The target is endoribonuclease YoeB.

Target sequence: MKQSNWQVKMVRSARGDLKKVRQSYLRDTFSEILATLKTNPFEETQSFEKLTPPAAGKYSRRLNGQHRVVYKVDKAKQIVTILSLSAWPHYK

Starting nanobody (VHH), numbered sequentially along the chain: EVQLVESGGGLVQAGGSLRLSCAASGRTESLLEMGWFRQAPGKERTFVARIDLLVGKTYYADSVKGRFTISRDNAKNTVYLQMNSLKPEDTAIYYCAASLTFSNTYYFDYWGQGTQVTVSS

In silico complex, binder last:
């Protein structure tokens, strides 16, 4: 049985957005995204997308029609770093 | 930073109950999880219970399931551990812990000073 153990962190600038998400209808969707990131940050669900440019190593998952969770992945350390909870179009 | 202060420890007879409290202060808005660990004399610190601060999901060590309940005060940065049906093997120093991260491991960024729980037979 595979158990992937990713540590999920947030940059300071994204932590302010967390308070807003925690107090909104997006809270449950964000909780589902966090569960996915802790297990497999490359799972092809939640409108998973590798962002341009590919060398930047950034990914996104959909919170709703206007918001995405943008993150980077360090495979060697198994760390996911959430960069933004509100970014849209500049990543694609 | 974040400071954690436990309270509610003490001496109790087997079969009894105690409620531990952990008050978090400082920059608490970034905390994502809180939990309880315990350390018996001469033993390693072990997991007891944790609660995520996003949706309130709880997790327990098998040894305490059905006897202990972790909960939080939604209006305050306070987490509780209700301990029922206490046994002598529950005797330990109980530590509150809090984290800025989510993981499937028991990594925690902040720790309290601990509160002694002693269960006599």
């Amino acid at each position: 049985m595979k158990q992937s153990n990713w540590q999920v962190k947030m940059v300071r600038s994204a932590r302010g957005d967390l308070k807003k998400v925690r107090q909104s209808y997006l809270r449950d969707t964000f909780s589902e995204i966090l569960a996915t990131l802790k297990t497999n940050p490359f799972e092809e669900t939640q409108s998973f997308e590798k962002l341009t440019p590919p060398a930047a190593g950034k990914y996104s998952r959909r919170l709703n029609g206007q918001h995405r969770v943008v993150y980077k992945v360090d495979k060697a350390k198994q760390i996911v770093t959430i960069l933004s909870l509100s970014a849209w179009p500049h990543y694609k | 930073e974040v400071q954690l202060v436990e309270s509610g420890g003490g001496l109790v007879q087997a079969g009894g109950s105690l409620r531990l409290s952990c008050a978090a202060s400082g920059r608490t808005e970034s905390l994502l999880e809180m939990g309880w660990f315990r350390q018996a004399p001469g033993k390693e610190r072990t997991f007891v219970a944790r609660i995520d601060l996003l949706v309130g999901k709880t997790y327990y060590a098998d040894s305490v399931k059905g006897r202990f309940t972790i909960s939080r005060d939604n209006a305050k940065n306070t987490v509780y551990l209700q301990m029922n049906s206490l046994k002598p093997e529950d005797t330990a120093i109980y530590y509150c812990a809090a984290s800025l991260t989510f993981s499937n491991t028991y990594y925690f960024d902040y720790w309290g000073q601990g509160t002694q729980v002693t269960v006599s037979s």

All structures and binding outcomes here are computed predictions, not laboratory measurements.

## Design 1: Position 55

Relative to the starting nanobody, our first working design, Val55→Thr probably binds worse. This CDR2 replacement keeps the branched shape of valine but exchanges a methyl group for a hydroxyl. Neither version is placed reliably on the target, so contacts cannot explain the loss. Val55 stays.

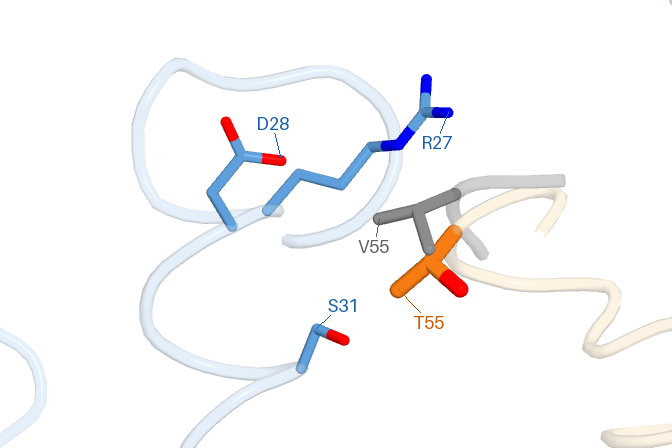
Val55→Thr, with the old side chain in gray, the new one in orange, and target residues Arg27, Asp28 and Ser31 in blue. In every panel, a dashed line is a polar contact in that particular model; the text goes by what most predictions agree on, which may be fewer bonds.

## Design 2: Position 30

Ser30→Lys, compared with the working design, is predicted to reduce affinity for the target. A small polar residue in CDR1 becomes long and positively charged. The binding geometry remains uncertain, leaving the cause open, and we keep serine.

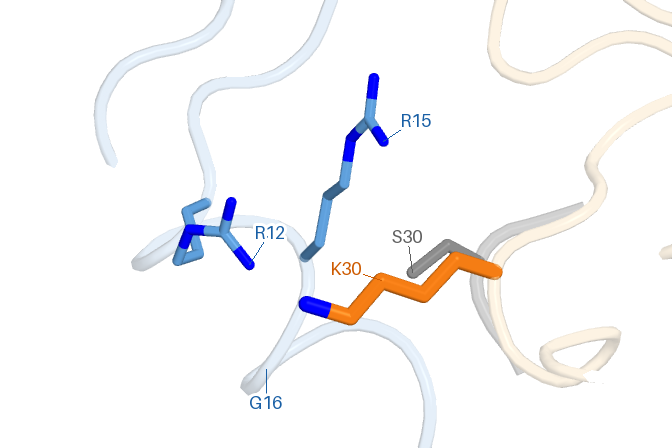
Ser30→Lys, with target residues Arg12, Arg15 and Gly16.

## Design 3: Positions 55 and 100

In the prediction, the Val55→Phe + Leu100→Lys mutant looks like a wash. CDR2 gains an aromatic ring and CDR3 a charge, but no dependable complex emerges. The replacements could each be neutral or could cancel out, and neither is carried forward.

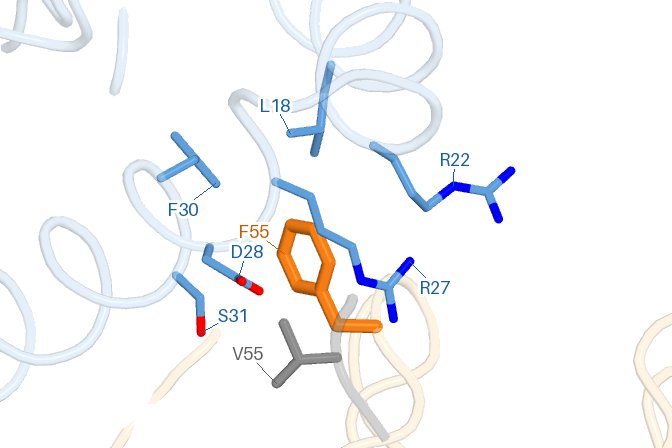
Val55→Phe, with target residues including Leu18, Arg22, Arg27 and Phe30.

## Design 4: Position 53

With Leu53→Pro applied, binding to the target is expected to weaken. Proline restricts the backbone and removes its amide hydrogen, which may disturb CDR2, although we have no trustworthy contacts to test that idea. Leucine remains.

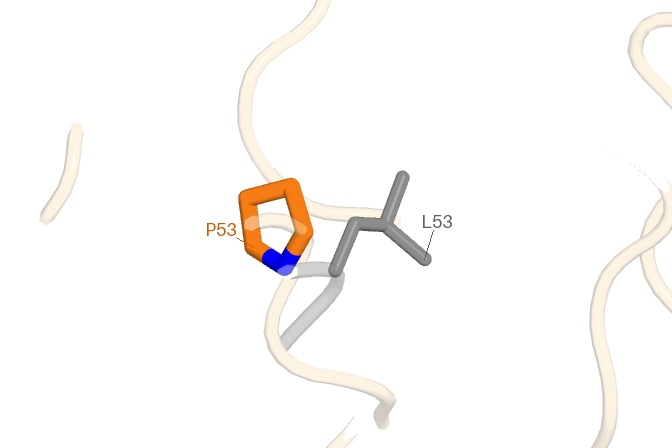
Leu53→Pro, with no target residue near enough to be drawn.

## Design 5: Positions 55 and 102

In terms of predicted binding, Val55→Trp + Phe102→Tyr is neither a gain nor a loss relative to the working design. It does, however, give a well-defined complex where there was none. In CDR2, Trp55 rests against target Leu18, Val21, Arg22, Arg27 and Phe30. In CDR3, Tyr102 forms a hydrogen bond between its backbone and that of target Val8, and touches target Leu34.

Notice that plausible contacts need not add up to an improvement. We continue with the starting sequence.

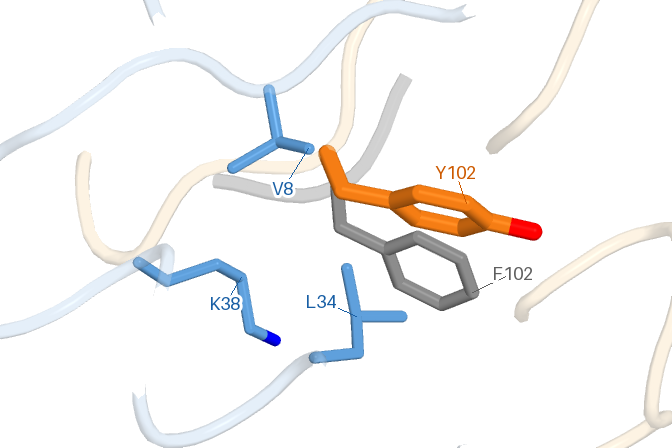
Phe102→Tyr, with target residues Val8, Leu34 and Lys38.

## Design 6: Position 54

Versus the working design, Leu54→Gln is modelled to bind worse. A hydrophobic CDR2 side chain gives way to a polar amide. The position may need nonpolar character, but neither structure is certain enough to show why. The replacement is dropped.

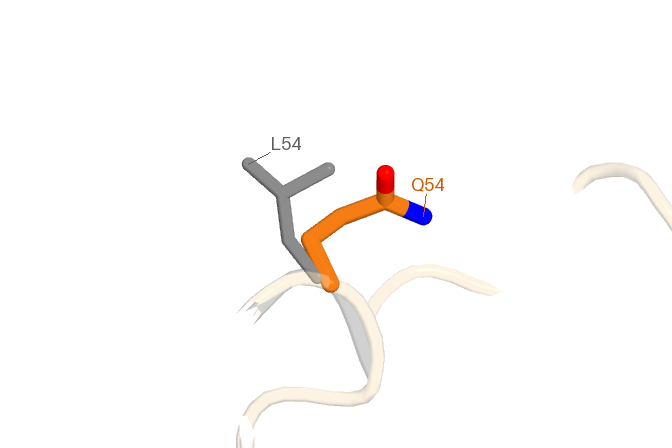
Leu54→Gln, with the old binder laid onto the new pose and no target residue close enough to be drawn.

## Design 7: Position 101

Relative to the working design, Thr101→Leu is expected to bind worse. This CDR3 position loses a hydroxyl and gains nonpolar bulk. Without a settled arrangement of the chains, we cannot tell which matters. Thr101 is retained.

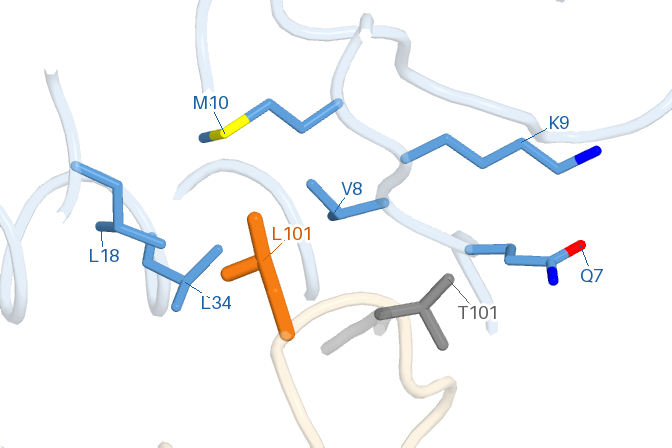
Thr101→Leu, with target residues including Gln7, Val8, Lys9 and Met10.

## Design 8: Positions 32 and 101

Leu32→Phe + Thr101→Gln, compared with the working design, is predicted to reduce affinity. Both side chains grow, one in CDR1 and one in CDR3. There are no reliable contacts to inspect, and the loss cannot be assigned to either replacement. Both are set aside.

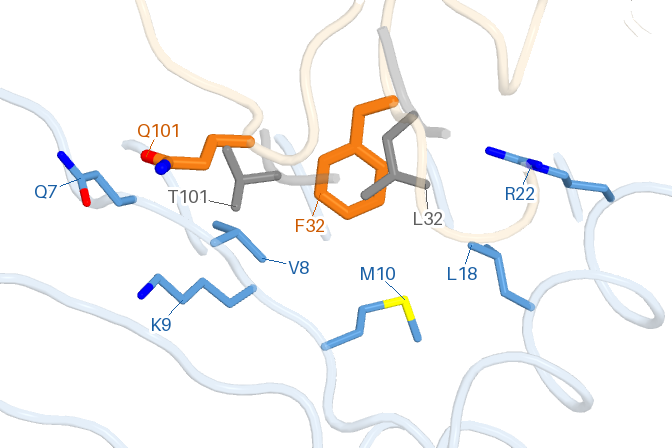
Leu32→Phe + Thr101→Gln, with target residues including Gln7, Val8, Lys9 and Met10.

## Design 9: Position 102

As modelled, the Phe102→Tyr mutant looks like an improvement. With phenylalanine the nanobody has no clear placement, whereas Tyr102 makes a main-chain hydrogen bond with target Val8 and lies against target Val8, Leu34 and Lys38. A ring with a polar tip plausibly suits a hydrophobic patch bordered by lysine, though the added hydroxyl has no evident bonding partner here.

Design 5 contains the same replacement without the gain, suggesting that its Trp55 offsets the benefit. Tyr102 enters the working design.

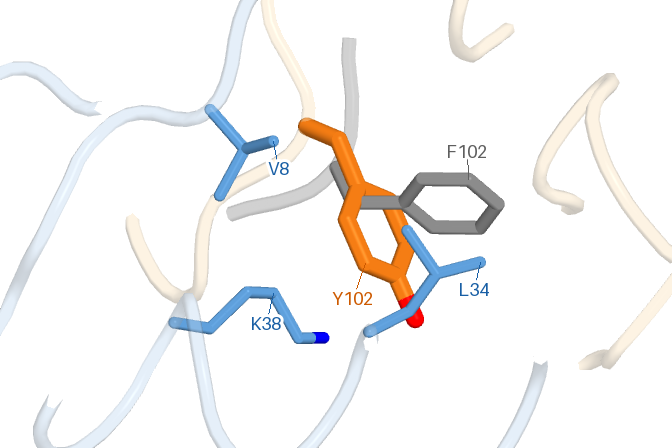
Phe102→Tyr, shown beside target residues Val8, Leu34 and Lys38.

## Design 10: Position 54

With Leu54→Phe applied, predicted binding is greatly reduced. Leu54 nestles against target Met10, Leu18 and Leu34 and makes a backbone hydrogen bond to target Arg22. With phenylalanine, the complex is no longer well defined. The ring matches the hydrophobic chemistry of this patch, so the difficulty may be accommodating its shape in this particular sequence. We keep Leu54.

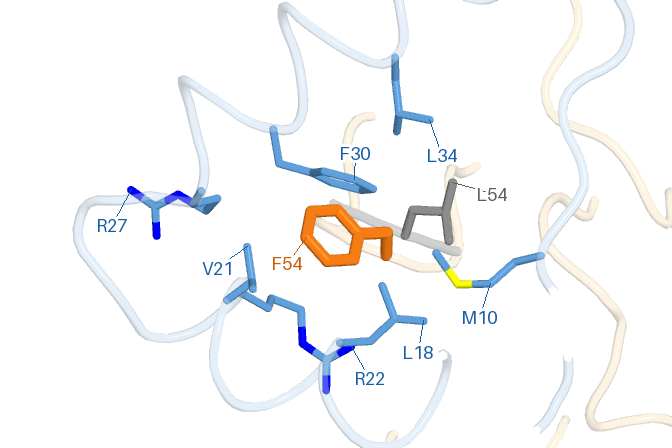
Leu54→Phe, with target residues including Met10, Leu18, Arg22 and Leu34.

## Design 11: Positions 55 and 104

In terms of computed binding, Val55→Lys + Asn104→Asp is a large step backward from the working design. Val55 contacts target Arg27, Phe30 and Ser31, with a backbone hydrogen bond to that arginine. Asn104, in CDR3, touches and hydrogen-bonds to target Lys38. The mutant has no dependable placement.

Lysine may be repelled by target Arg27, while aspartate, despite the nearby positive charge, is costly to strip of water. Either could contribute, and neither is kept.

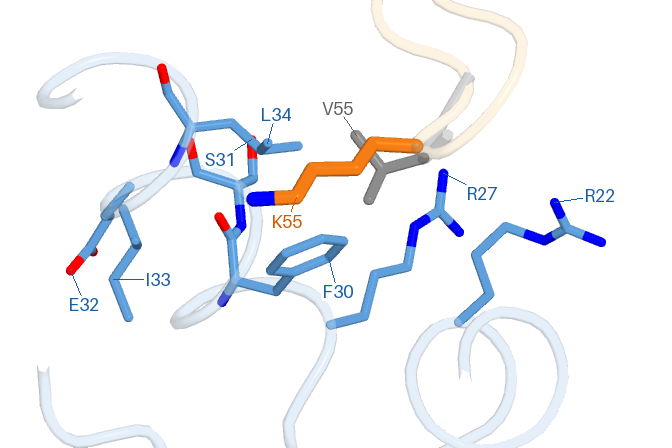
Val55→Lys, with the variant laid onto the earlier design's pose and target residues including Arg27, Phe30 and Ser31.

## Design 12: Position 56

Versus the working design, Gly56→Trp is predicted to bind better. Glycine makes no consistent contact from this CDR2 position, but tryptophan lies against target Arg22. Aromatic rings are good partners for the flat, positively charged end of arginine. A close approach between binder Arg72 and target Arg22 also disappears, so reduced repulsion may help. Trp56 joins Tyr102 in the working design.

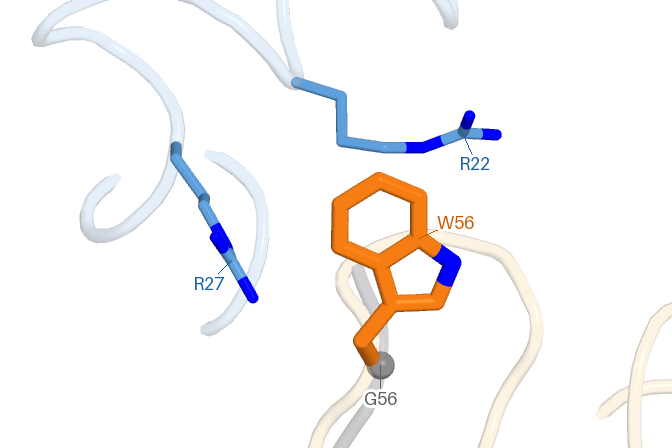
Gly56→Trp, with target residues Arg22 and Arg27.

## Design 13: Position 104

Relative to the working design, Asn104→Glu is expected to bind far worse. Asparagine touches target Lys38 and hydrogen-bonds to it, so glutamate might seem to offer a salt bridge. Instead, the nanobody's placement becomes uncertain.

Together with Design 11, this suggests that a neutral amide suits the site better than an acid, although glutamate's extra length may matter too. An opposite charge nearby does not guarantee a gain. Asn104 stays.

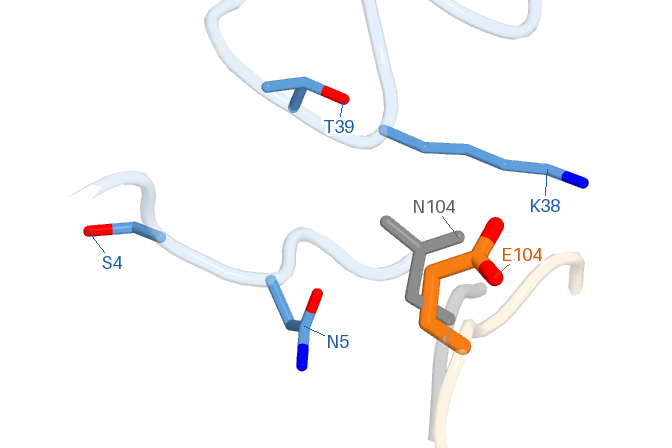
Asn104→Glu, with target residues Ser4, Asn5, Lys38 and Thr39.

## Design 14: Positions 55 and 102

Val55→Leu + Tyr102→Ile, compared with the working design, is predicted to enhance affinity. Leu55 keeps valine's current partners, target Arg27, Phe30, Ser31 and Leu34, along with the backbone hydrogen bond to the arginine. Ile102 preserves the main-chain bond with target Val8 and the packing against target Val8, Leu34 and Lys38.

The hydrogen bonds that Tyr102 and Asn104 make to target Lys38 in the working design are lost. Meanwhile, binder Lys57 gains one to target Ser31, and binder Thr101 comes against target Val8. A better overall fit may outweigh the lost bonds, but we cannot credit either replacement alone. Both are carried forward.

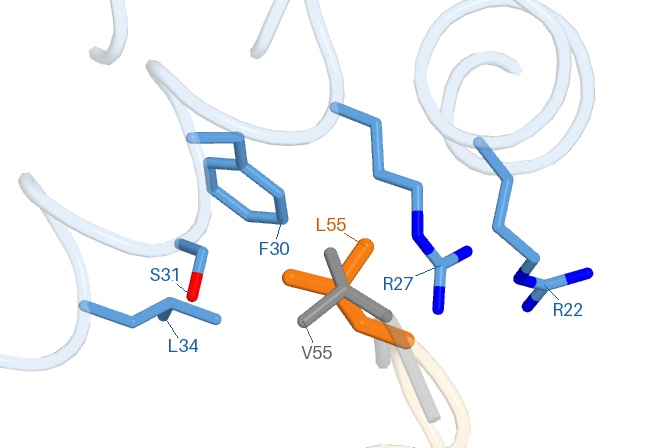
Val55→Leu, with target residues Arg22, Arg27, Phe30, Ser31 and Leu34.

## Design 15: Positions 32 and 101

In the prediction, the Leu32→Asn + Thr101→Asp mutant looks like a major step backward. Leu32 leans on target Lys9 and Arg15, while Thr101 lies along target Gln7, Val8 and Lys9 and hydrogen-bonds to the glutamine. After the replacements, no reliable complex remains.

Lysine and arginine have nonpolar stems that leucine may cover better than asparagine, and aspartate may fit poorly against the target strand. The effects are not separated here, and both replacements are discarded.

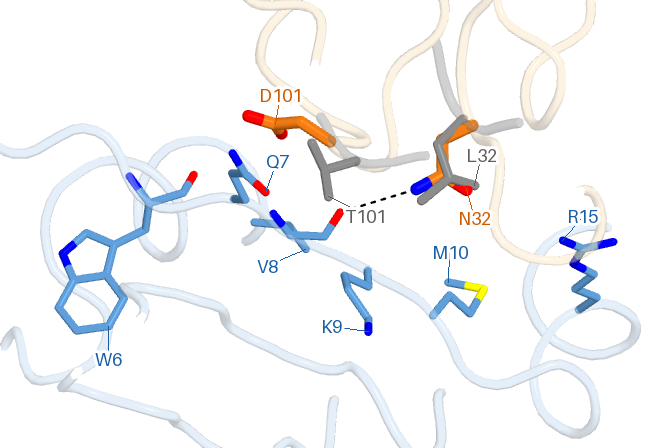
Leu32→Asn + Thr101→Asp, with target residues including Gln7, Val8, Lys9 and Arg15.

## Design 16: Positions 54 and 55

With Leu54→Phe + Leu55→Val applied, binding is expected to strengthen. Phe54 retains leucine's contacts with target Met10, Leu18 and Leu34 and its backbone bond to target Arg22, and also reaches target Phe30 and Ile82. Val55 still engages target Arg27 and Phe30 but gives up target Ser31 and Leu34. New hydrogen bonds link the backbone of binder Leu53 to target Arg22, binder Tyr59 to target Lys38, and binder Asn104 to target Thr39. Binder Lys57 loses its bond to target Ser31.

Recall that Design 10 also has Phe54 and Val55, yet fares badly. The present design differs from it only by Trp56 and Ile102, so the ring's fit appears to depend on one or both. This becomes the working design.

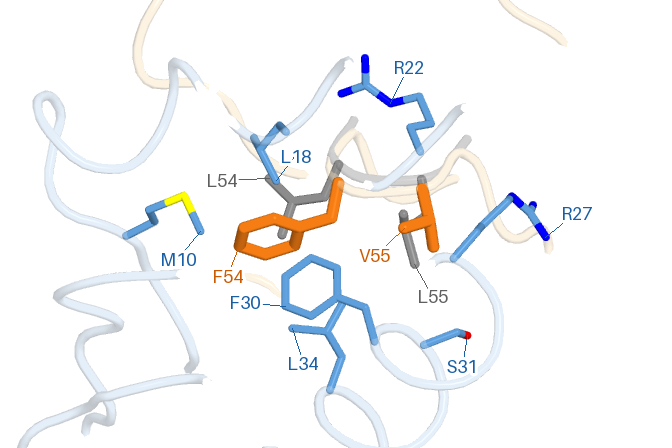
Leu54→Phe + Leu55→Val, with target residues including Met10, Leu18, Arg27, Phe30 and Leu34.

## Design 17: Position 102

In terms of predicted binding, Ile102→Tyr is a large step backward from the working design. Tyrosine keeps the main-chain bond with target Val8 and the packing against target Val8 and Leu34, but loses target Lys38, which binder Asn104 now touches. The effects extend to CDR2: Phe54 loses contact with target Met10 and Phe30, and Leu53 loses its backbone bond to target Arg22.

Binder positions 54 and 102 both touch target Leu34, so aromatic rings at both may crowd the same patch. That would also account for Design 10, and for tyrosine being useful alongside the smaller Leu54. Isoleucine stays.

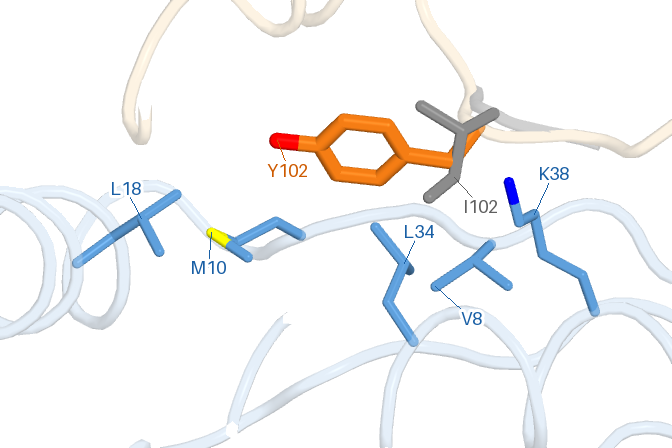
Ile102→Tyr, with target residues Val8, Met10, Leu18, Leu34 and Lys38.

## What YoeB wants from a binder

The best overall is Design 16, which carries Leu54→Phe + Gly56→Trp + Phe102→Ile. It has a well-defined modelled interface and is predicted to bind far better than the starting nanobody.

Final sequence: EVQLVESGGGLVQAGGSLRLSCAASGRTESLLEMGWFRQAPGKERTFVARIDLFVWKTYYADSVKGRFTISRDNAKNTVYLQMNSLKPEDTAIYYCAASLTISNTYYFDYWGQGTQVTVSS

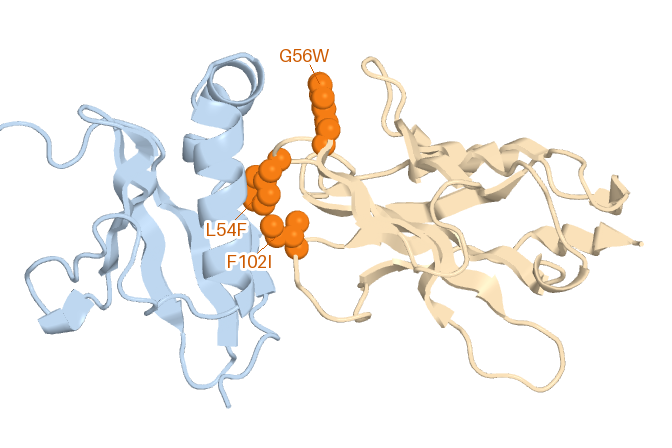
The whole final complex, with the target in pale blue, the binder in pale orange, and the side chains that differ from the start as orange spheres.

The predictions favor hydrophobic side chains at binder positions 54 and 102, chosen together. Phe54 covers target Met10, Leu18, Phe30, Leu34 and Ile82, while the compact Ile102 packs nearby and pairs its backbone with target Val8. They also favor a modest aliphatic residue, valine or leucine, at binder position 55 beside target Arg27 and Phe30, and tryptophan at binder position 56 against target Arg22.

Around this core, the favored design keeps its original residues. In CDR3, the small, neutral, polar Thr101, Ser103 and Thr105 hydrogen-bond to target Gln7, and Asn104 to target Thr39. In CDR2, Tyr59 bonds to target Lys38. In CDR1, Leu32 rests on target Lys9 and Arg15, while binder Glu29 and Ser30 make backbone hydrogen bonds to that arginine.

On the binder, the predictions argue against pairing Phe54 with Tyr102, polar side chains at 54 or 55, an acid at 104, proline at 53 and lysine at 30. Every design that replaces Thr101 also fares worse. Above all, they favor filling the target's hydrophobic patch with side chains that leave room for one another.